Target, the RQC P-site tRNA stabilizing factor from Helicobacter: MRVDKFINTANIVKKRSLAQDMCESGVVFVNGSVVKSSRNVKIGDVIELKYLNGTKRYRVLEIPILKSIPKSQSQRYAIEI

Starting antibody Fv: VH: QVQLQESGPGLVKPSETLSLTCTVSGFSLTRYGLGWVRQAPGKGLEWLGVIYGFIALIYNTPFTSRLTISVDTSKNQFSLKLSSVTAADTAVYYCARMKGLAFDHWGQGTLVTVSS VL: EIVLTQSPDFQSVTPKEKVTITCRASQSISDMLHWYQQKPDQSPKLLIKHATELASGIPSRFSGSGSGTDFTLTINSLEAEDAATYYCQQSHKYPLTFGQGTKLEIK

Predicted structure:
Amino acid sequence: MRVDKFINTANIVKKRSLAQDMCESGVVFVNGSVVKSSRNVKIGDVIELKYLNGTKRYRVLEIPILKSIPKSQSQRYAIEI
Amino acid sequence: QVQLQESGPGLVKPSETLSLTCTVSGFSLTRYGLGWVRQAPGKGLEWLGVIYGFIALIYNTPFTSRLTISVDTSKNQFSLKLSSVTAADTAVYYCARMKGLAFDHWGQGTLVTVSS
Amino acid sequence: EIVLTQSPDFQSVTPKEKVTITCRASQSISDMLHWYQQKPDQSPKLLIKHATELASGIPSRFSGSGSGTDFTLTINSLEAEDAATYYCQQSHKYPLTFGQGTKLEIK
């Protein structure tokens, strides 16, 4: 699953277009490296989002099959570390 | 059409603050990474930092204590302040837009000379 | 910090010839390598993004290749207007870094 889709589907970023724009602007990292929005993520990957007020880090626990995940289930797919 | 243009004083005294503004047009400045890159006379390119709207800001490590980058959306501007300048900060300063992780549009550049 | 080393530093070339410039990264950067052209007294201009993708408005005589640590910019039939300094740049890890540049002059 593409990183831009994953962070949107797992409710880390509310809009898919914002997730894509963040990747295109070089503020999304996978395993310490800046990535394209099309980068596929895997179970065990660490995703970082650079924000003005700090970096948020997430470990990928599971790849969603469904297009949309309820917010109450977000911790099944990614956990903030 | 996408345009970026640097403006600011061409001469700055040592120990003072270098202050530059980049005025943009033809795109929304909060949807793209906006960077500053400098080039000392006869030398290569040095990345200073990038800002993404009001979401993210990343500085080149040696500059983290001296460098401030900010945006003003009401004026379509983003700015650079570099404190405590020395002769080593003499350079042409470029603002540039980041898209697809590359700098796809650049301003004309402005020479800043640090001299007594 | 990822160091980019270009070769050669300088090359004097004849129009119509094929020119090859290399960029070597100190560690793997995947395809996150971009090429810029800077003519005298001008700002840099994006030529190639992501190692191989030609930027908008750039002539097809320019091409890029490589992945990992070794990258090449090729000018297949050099024109006089191609006299410039060429820089590679990586966006794989911060800080963003540029190669030292390769200056092409026309004989």

The site comprised a target helix bearing Asp21, Glu24 and Ser25, the following stretch from Gly26 to Lys36, and a neighbouring segment from Lys50 to Leu52. Residues are numbered sequentially along each chain, and antibody residues are marked VH or VL. All structures and binding effects came from computer models, and none was measured.

## Round 1: VL Asp31

Mutating VL Asp31 to Ile made the modelled interaction much weaker. In the parent, this CDR-L1 aspartate formed a salt bridge with target Lys36. Isoleucine cannot pair with that charge, which probably explains why the variant could not be placed reliably on the target.

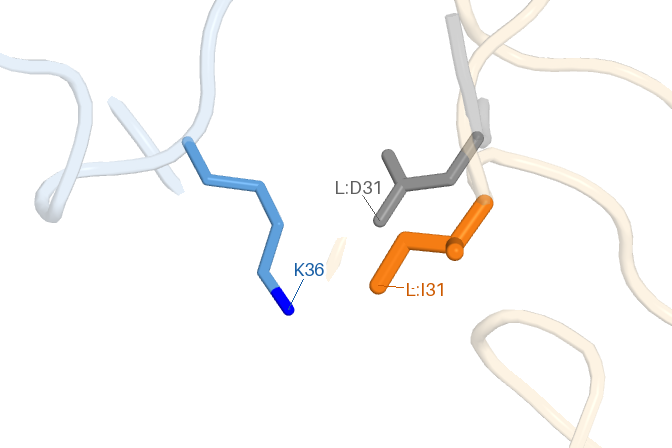
VL Asp31 to Ile beside target Lys36, with the old side chain gray, the new one orange and the target blue. These views use one predicted model apiece and draw its polar contacts as dashes; the discussion ignores those that don't recur across predictions.

## Round 2: VH Arg31

VH Arg31 to Tyr was predicted to be severely damaging. The CDR-H1 arginine had made a salt bridge with Asp21 on the target helix, and no dependable binding geometry emerged with tyrosine. A neutral ring was apparently a poor substitute for the positive charge.

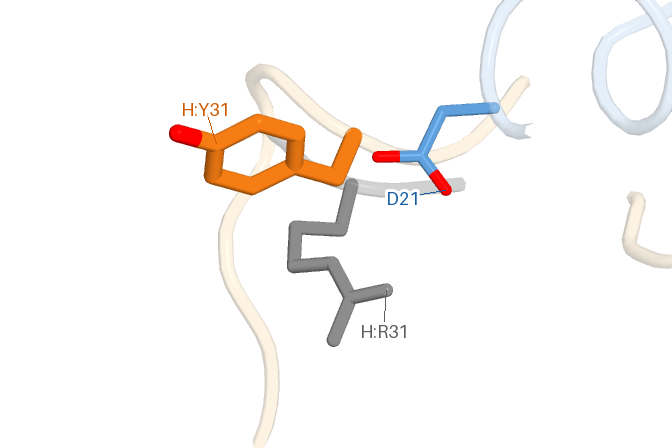
VH Arg31 to Tyr, shown with target Asp21.

## Round 3: VH Tyr52

With VH Tyr52 to Val, the modelled interface deteriorated. The CDR-H2 tyrosine had lain against target Asp21, Met22, Ser25 and Val27. The variant's placement was uncertain, but valine was probably too short to cover the same surface.

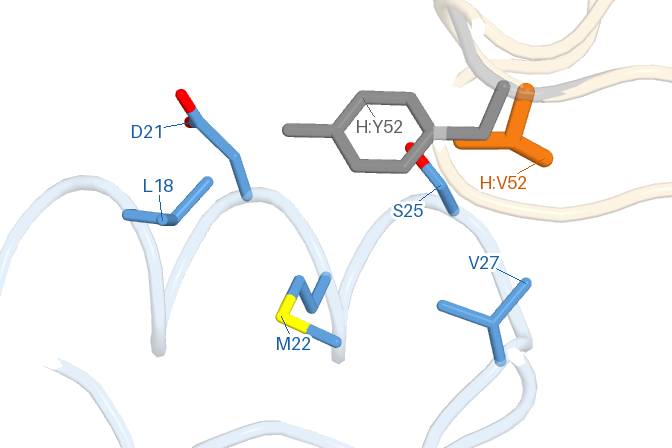
VH Tyr52 to Val among target Leu18, Asp21, Met22, Ser25 and Val27.

## Round 4: VL Met32

The variant carrying VL Met32 to Glu was expected to be a weaker binder. Methionine in CDR-L1 had rested against target Val35 and Lys36. Glutamate might seem a natural partner for the lysine, but no convincing complex appeared, suggesting that nonpolar packing mattered more here than another charge.

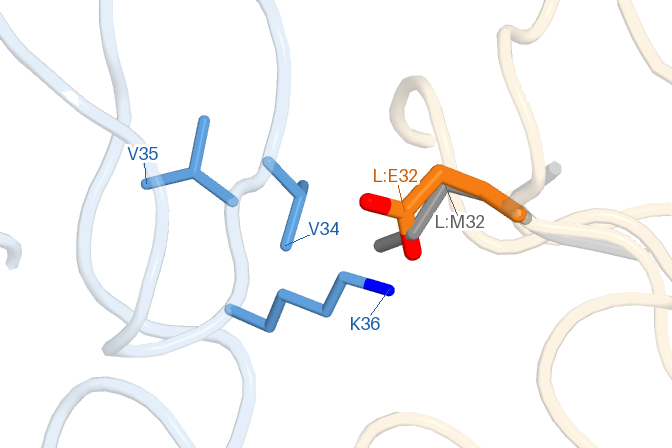
VL Met32 to Glu next to target Val34, Val35 and Lys36.

## Round 5: VL His92

VL His92 to Gly greatly weakened the modelled interaction. This CDR-L3 histidine had packed against and hydrogen-bonded to target Ser33, while its backbone bonded to that of target Val34. The variant's contacts could not be established. Glycine removed the side chain and may also have loosened the backbone pairing.

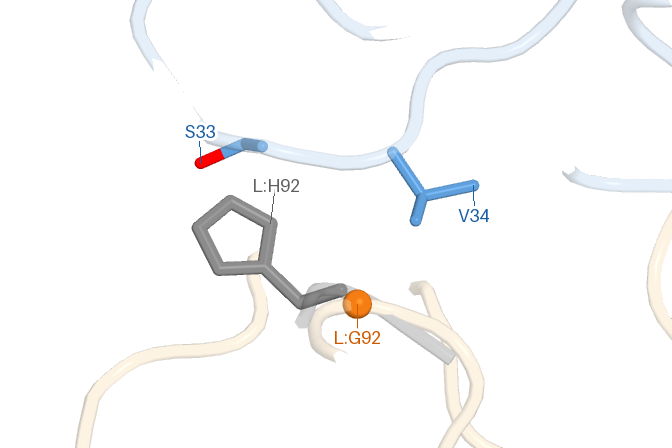
VL His92 to Gly, with target Ser33 and Val34.

## Round 6: VH Ile55

After VH Ile55 to Trp, the modelled interface deteriorated sharply. The CDR-H2 isoleucine had leaned on target Tyr51 and shared a backbone hydrogen bond with target Leu52. Tryptophan gave no trustworthy arrangement, perhaps because its bulk kept the backbones apart.

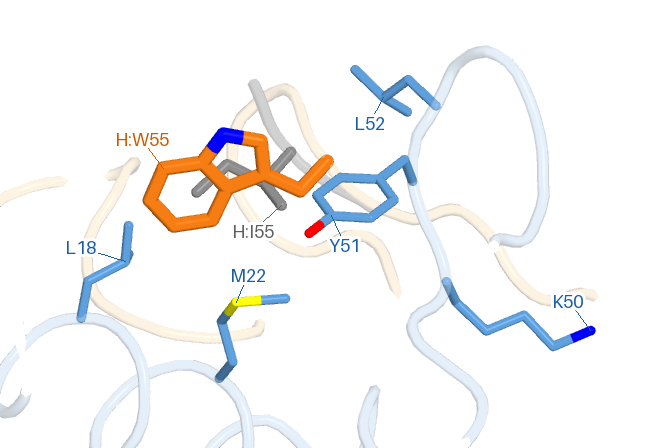
VH Ile55 to Trp near target Leu18, Met22, Lys50, Tyr51 and Leu52.

## Round 7: VH Ile58

Changing VH Ile58 to Leu was predicted to be damaging. This CDR-H2 residue had packed against target Lys50, and the variant's binding mode was unclear. Both side chains are nonpolar and equal in size, so the position of the branch may have mattered.

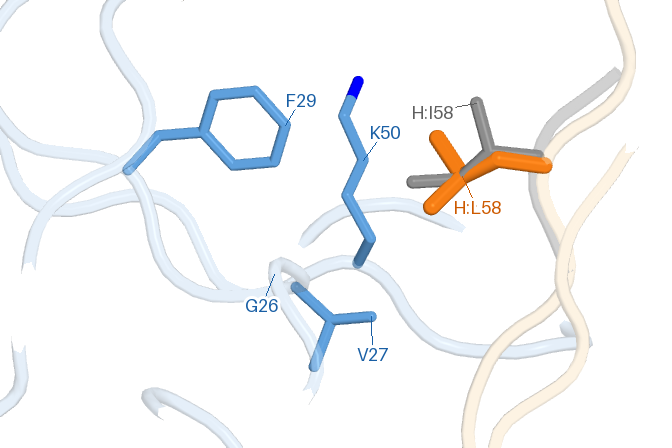
VH Ile58 to Leu alongside target Gly26, Val27, Phe29 and Lys50.

## Round 8: VH Tyr32 and Met98

Together, VH Tyr32 to Thr and VH Met98 to Thr made the modelled interaction far weaker. The CDR-H3 methionine had packed against target Ser25, which the CDR-H1 tyrosine only grazed. No reliable complex was obtained. Shorter side chains may have left a gap by the helix, but neither mutation could be blamed individually.

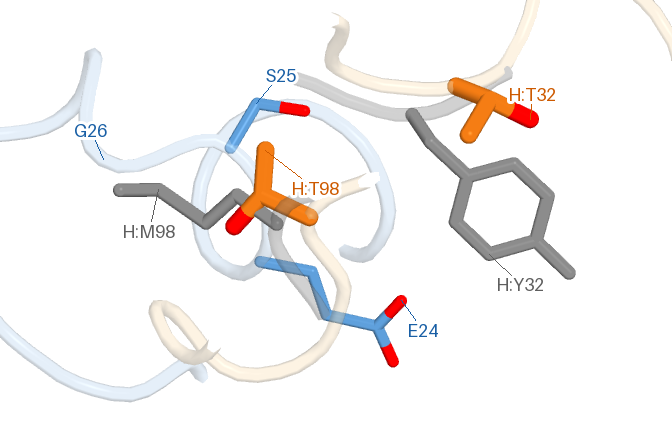
VH Tyr32 to Thr and VH Met98 to Thr, with target Glu24, Ser25 and Gly26.

## Round 9: VH Tyr52

VH Tyr52 to Phe was predicted to be advantageous, and the variant became the parent. The ring kept its contacts with target Asp21, Met22 and Ser25 and exchanged Val27 for Leu18. VH Ile55 also gained packing against target Leu18. Taken with the valine result, this suggested that the largely nonpolar patch suited an aromatic ring, preferably without a hydroxyl.

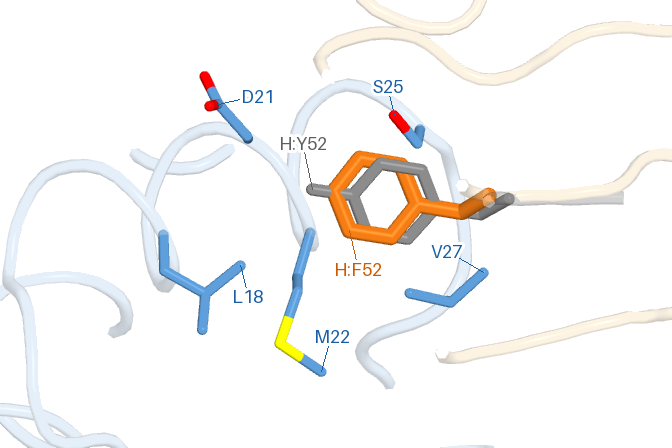
VH Tyr52 to Phe among target Leu18, Asp21, Met22, Ser25 and Val27.

## Round 10: VH Phe54 and Gly100

With VH Phe54 to Lys and VH Gly100 to Lys, the modelled interface improved, and both were carried forward. VH position 54, in CDR-H2, only brushed target Leu52 before and after. In CDR-H3, the glycine backbone had hydrogen-bonded to target Glu24, whereas the lysine both bonded backbone to backbone and packed against that residue. VH Ile58 also picked up target Phe29. The extra packing, or positive charge near an acidic helix, may have helped, but the mutations were never tested separately.

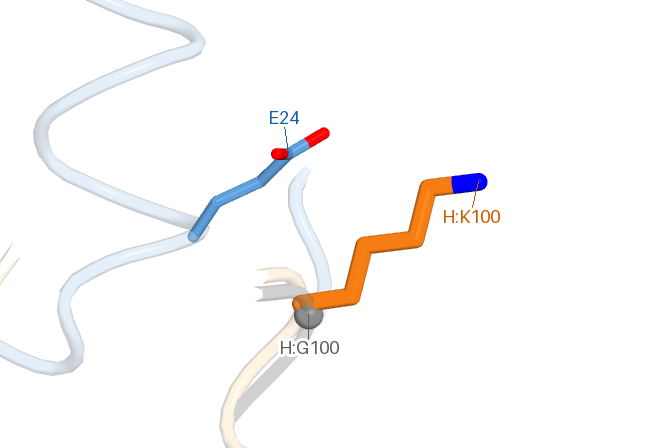
VH Gly100 to Lys beside target Glu24.

## Round 11: VH Ala56

VH Ala56 to Ser strengthened the modelled interaction and was kept in the parent. The CDR-H2 serine preserved alanine's packing against target Val27 and added a hydrogen bond to the backbone of target Lys50. That bond, gained with little extra bulk, probably outweighed the loss of contact between VH Ile58 and target Phe29.

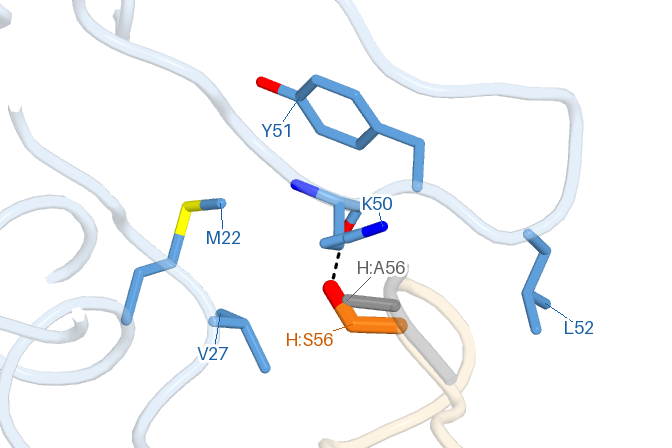
VH Ala56 to Ser, with target Met22, Val27, Lys50, Tyr51 and Leu52.

## Round 12: VL Lys93

Mutating VL Lys93 to Gln was expected to give a weaker binder. The CDR-L3 lysine had lain against target Ser33, while glutamine only skimmed target Gly32 and Ser33. Reduced packing on this loop was the likely cost.

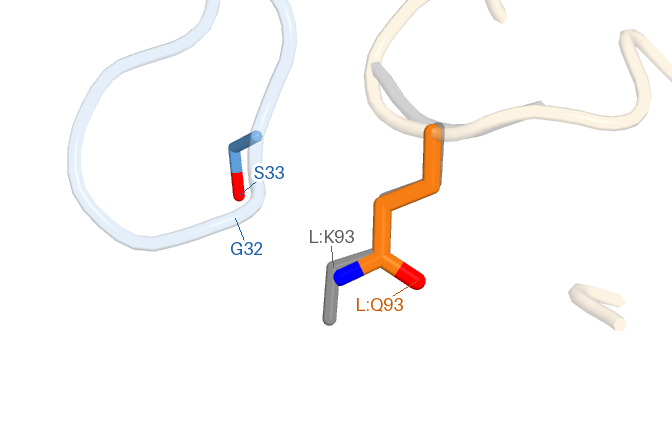
VL Lys93 to Gln near target Gly32 and Ser33.

## Round 13: VH Val50

VH Val50 to Ser was predicted to be highly damaging. The CDR-H2 valine had made only marginal contact with target Ser25, yet the variant had no well-defined placement. Direct contacts did not explain so large an effect.

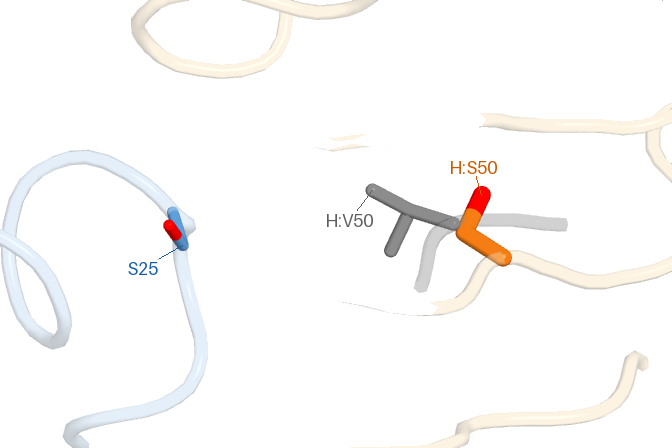
VH Val50 to Ser, shown with target Ser25.

## Round 14: VH Gly33

On changing VH Gly33 to Gln, the modelled interaction became much weaker. The backbone of this CDR-H1 glycine had hydrogen-bonded to target Ser25. The variant could not be positioned with confidence, possibly because that close approach left no room for a long side chain.

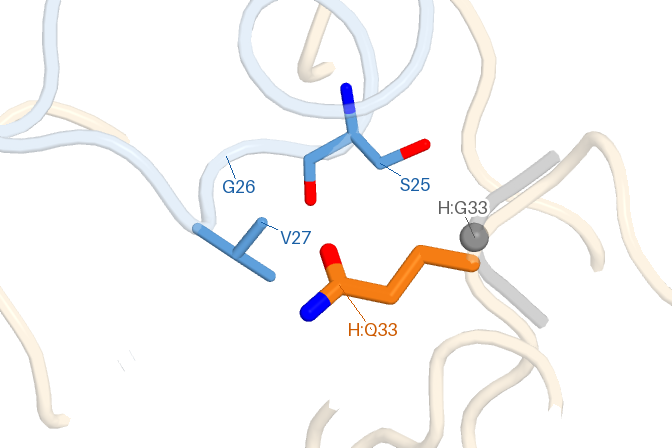
VH Gly33 to Gln next to target Ser25, Gly26 and Val27.

## Round 15: VH Arg31

The VH Arg31 to Phe variant was expected to be a far weaker binder. The salt bridge gave way to glancing contact with target Asp21 and Ser25. Elsewhere, VL Met32 lost its packing against target Val34, and VH Ile58 regained target Phe29. As with tyrosine, an aromatic ring seemed unable to replace the charge pair.

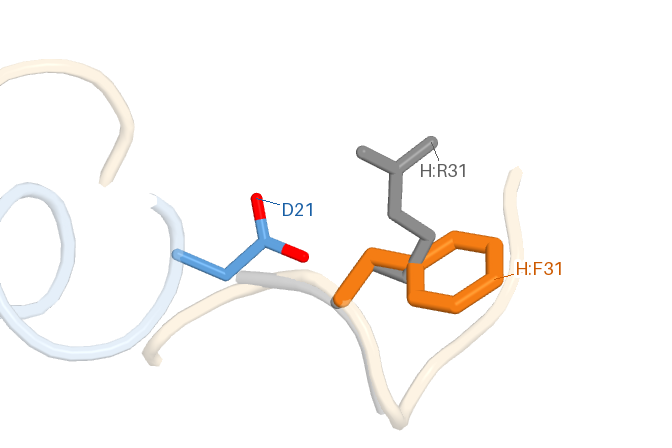
VH Arg31 to Phe beside target Asp21.

## Round 16: VH Tyr32

VH Tyr32 to Arg was predicted to be tolerated, with no clear gain, and was not kept. Tyrosine had scarcely reached target Ser25, whereas arginine formed a salt bridge with target Asp21. The bridge may have added little because VH Arg31 already paired with that aspartate.

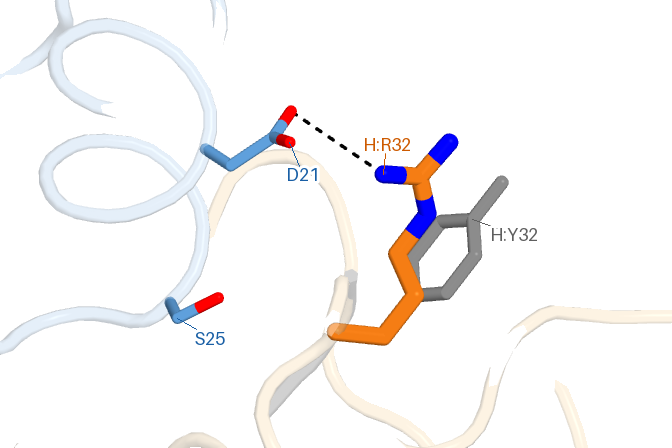
VH Tyr32 to Arg, with target Asp21 and Ser25.

## Round 17: VH Phe52 and VL Lys93

When VH Phe52 to Tyr was combined with VL Lys93 to Thr, the modelled interface deteriorated. Tyrosine retained the ring's contacts and added target Val27, while threonine lost the packing against target Ser33 and found no lasting partner. VL His92 also lost its hydrogen bond to target Ser33, and VL Met32 its contact with target Lys36. Rounds 9 and 12 suggested that either mutation could have contributed.

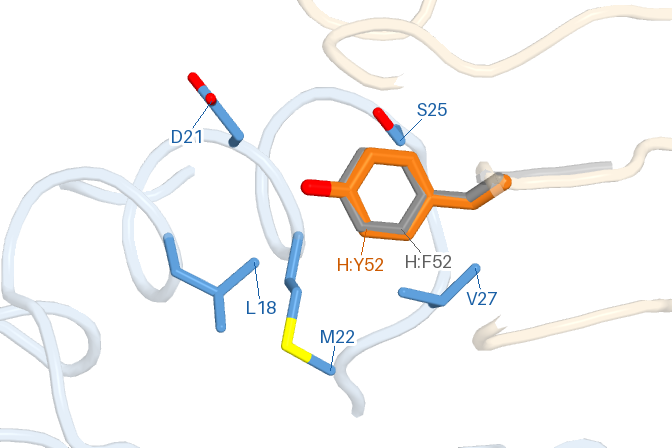
VH Phe52 to Tyr among target Leu18, Asp21, Met22, Ser25 and Val27.

## The resulting design

The best design overall was the parent established in round 11: VH: QVQLQESGPGLVKPSETLSLTCTVSGFSLTRYGLGWVRQAPGKGLEWLGVIFGKISLIYNTPFTSRLTISVDTSKNQFSLKLSSVTAADTAVYYCARMKKLAFDHWGQGTLVTVSS VL: EIVLTQSPDFQSVTPKEKVTITCRASQSISDMLHWYQQKPDQSPKLLIKHATELASGIPSRFSGSGSGTDFTLTINSLEAEDAATYYCQQSHKYPLTFGQGTKLEIK

It carried VH Tyr52 to Phe, VH Phe54 to Lys, VH Ala56 to Ser and VH Gly100 to Lys. Its interface was modelled with confidence, and it was expected to be a much stronger binder than the starting Fv.

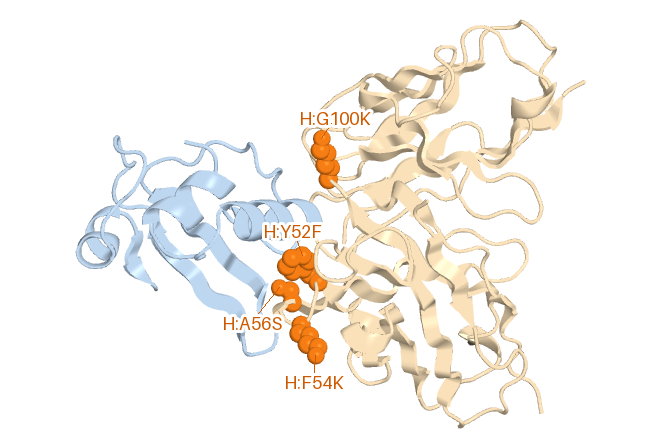
The whole final complex, with the target pale blue, the antibody pale orange and the side chains that differ from the start as orange spheres.

## What the predictions favored

The predictions favored a charged partner for each of two target residues: VH Arg31 for Asp21 and VL Asp31 for Lys36. Neutral replacements were very costly, and a second like charge beside either partner brought no benefit.

Along the target helix, they favored a nonpolar aromatic ring at VH 52 and glycine at VH 33. VH Met98 and the lysines at VH 54 and 100 were supported only by paired mutations. Against target Lys50 to Leu52, the preferred residues were isoleucines at VH 55 and 58 and a small hydrogen-bond donor, serine, at VH 56. Target Ser33 to Lys36 was best served by VL Met32, His92 and Lys93, which combined packing with hydrogen bonds. VH Leu57, VH Leu101, VL His50 and VL Tyr94 also packed at the interface but were never varied.

The models disfavored added bulk at VH 33 and 55, shortened side chains at VH 52 and VL 92, and serine in place of VH Val50, despite that valine's slight contact with the target.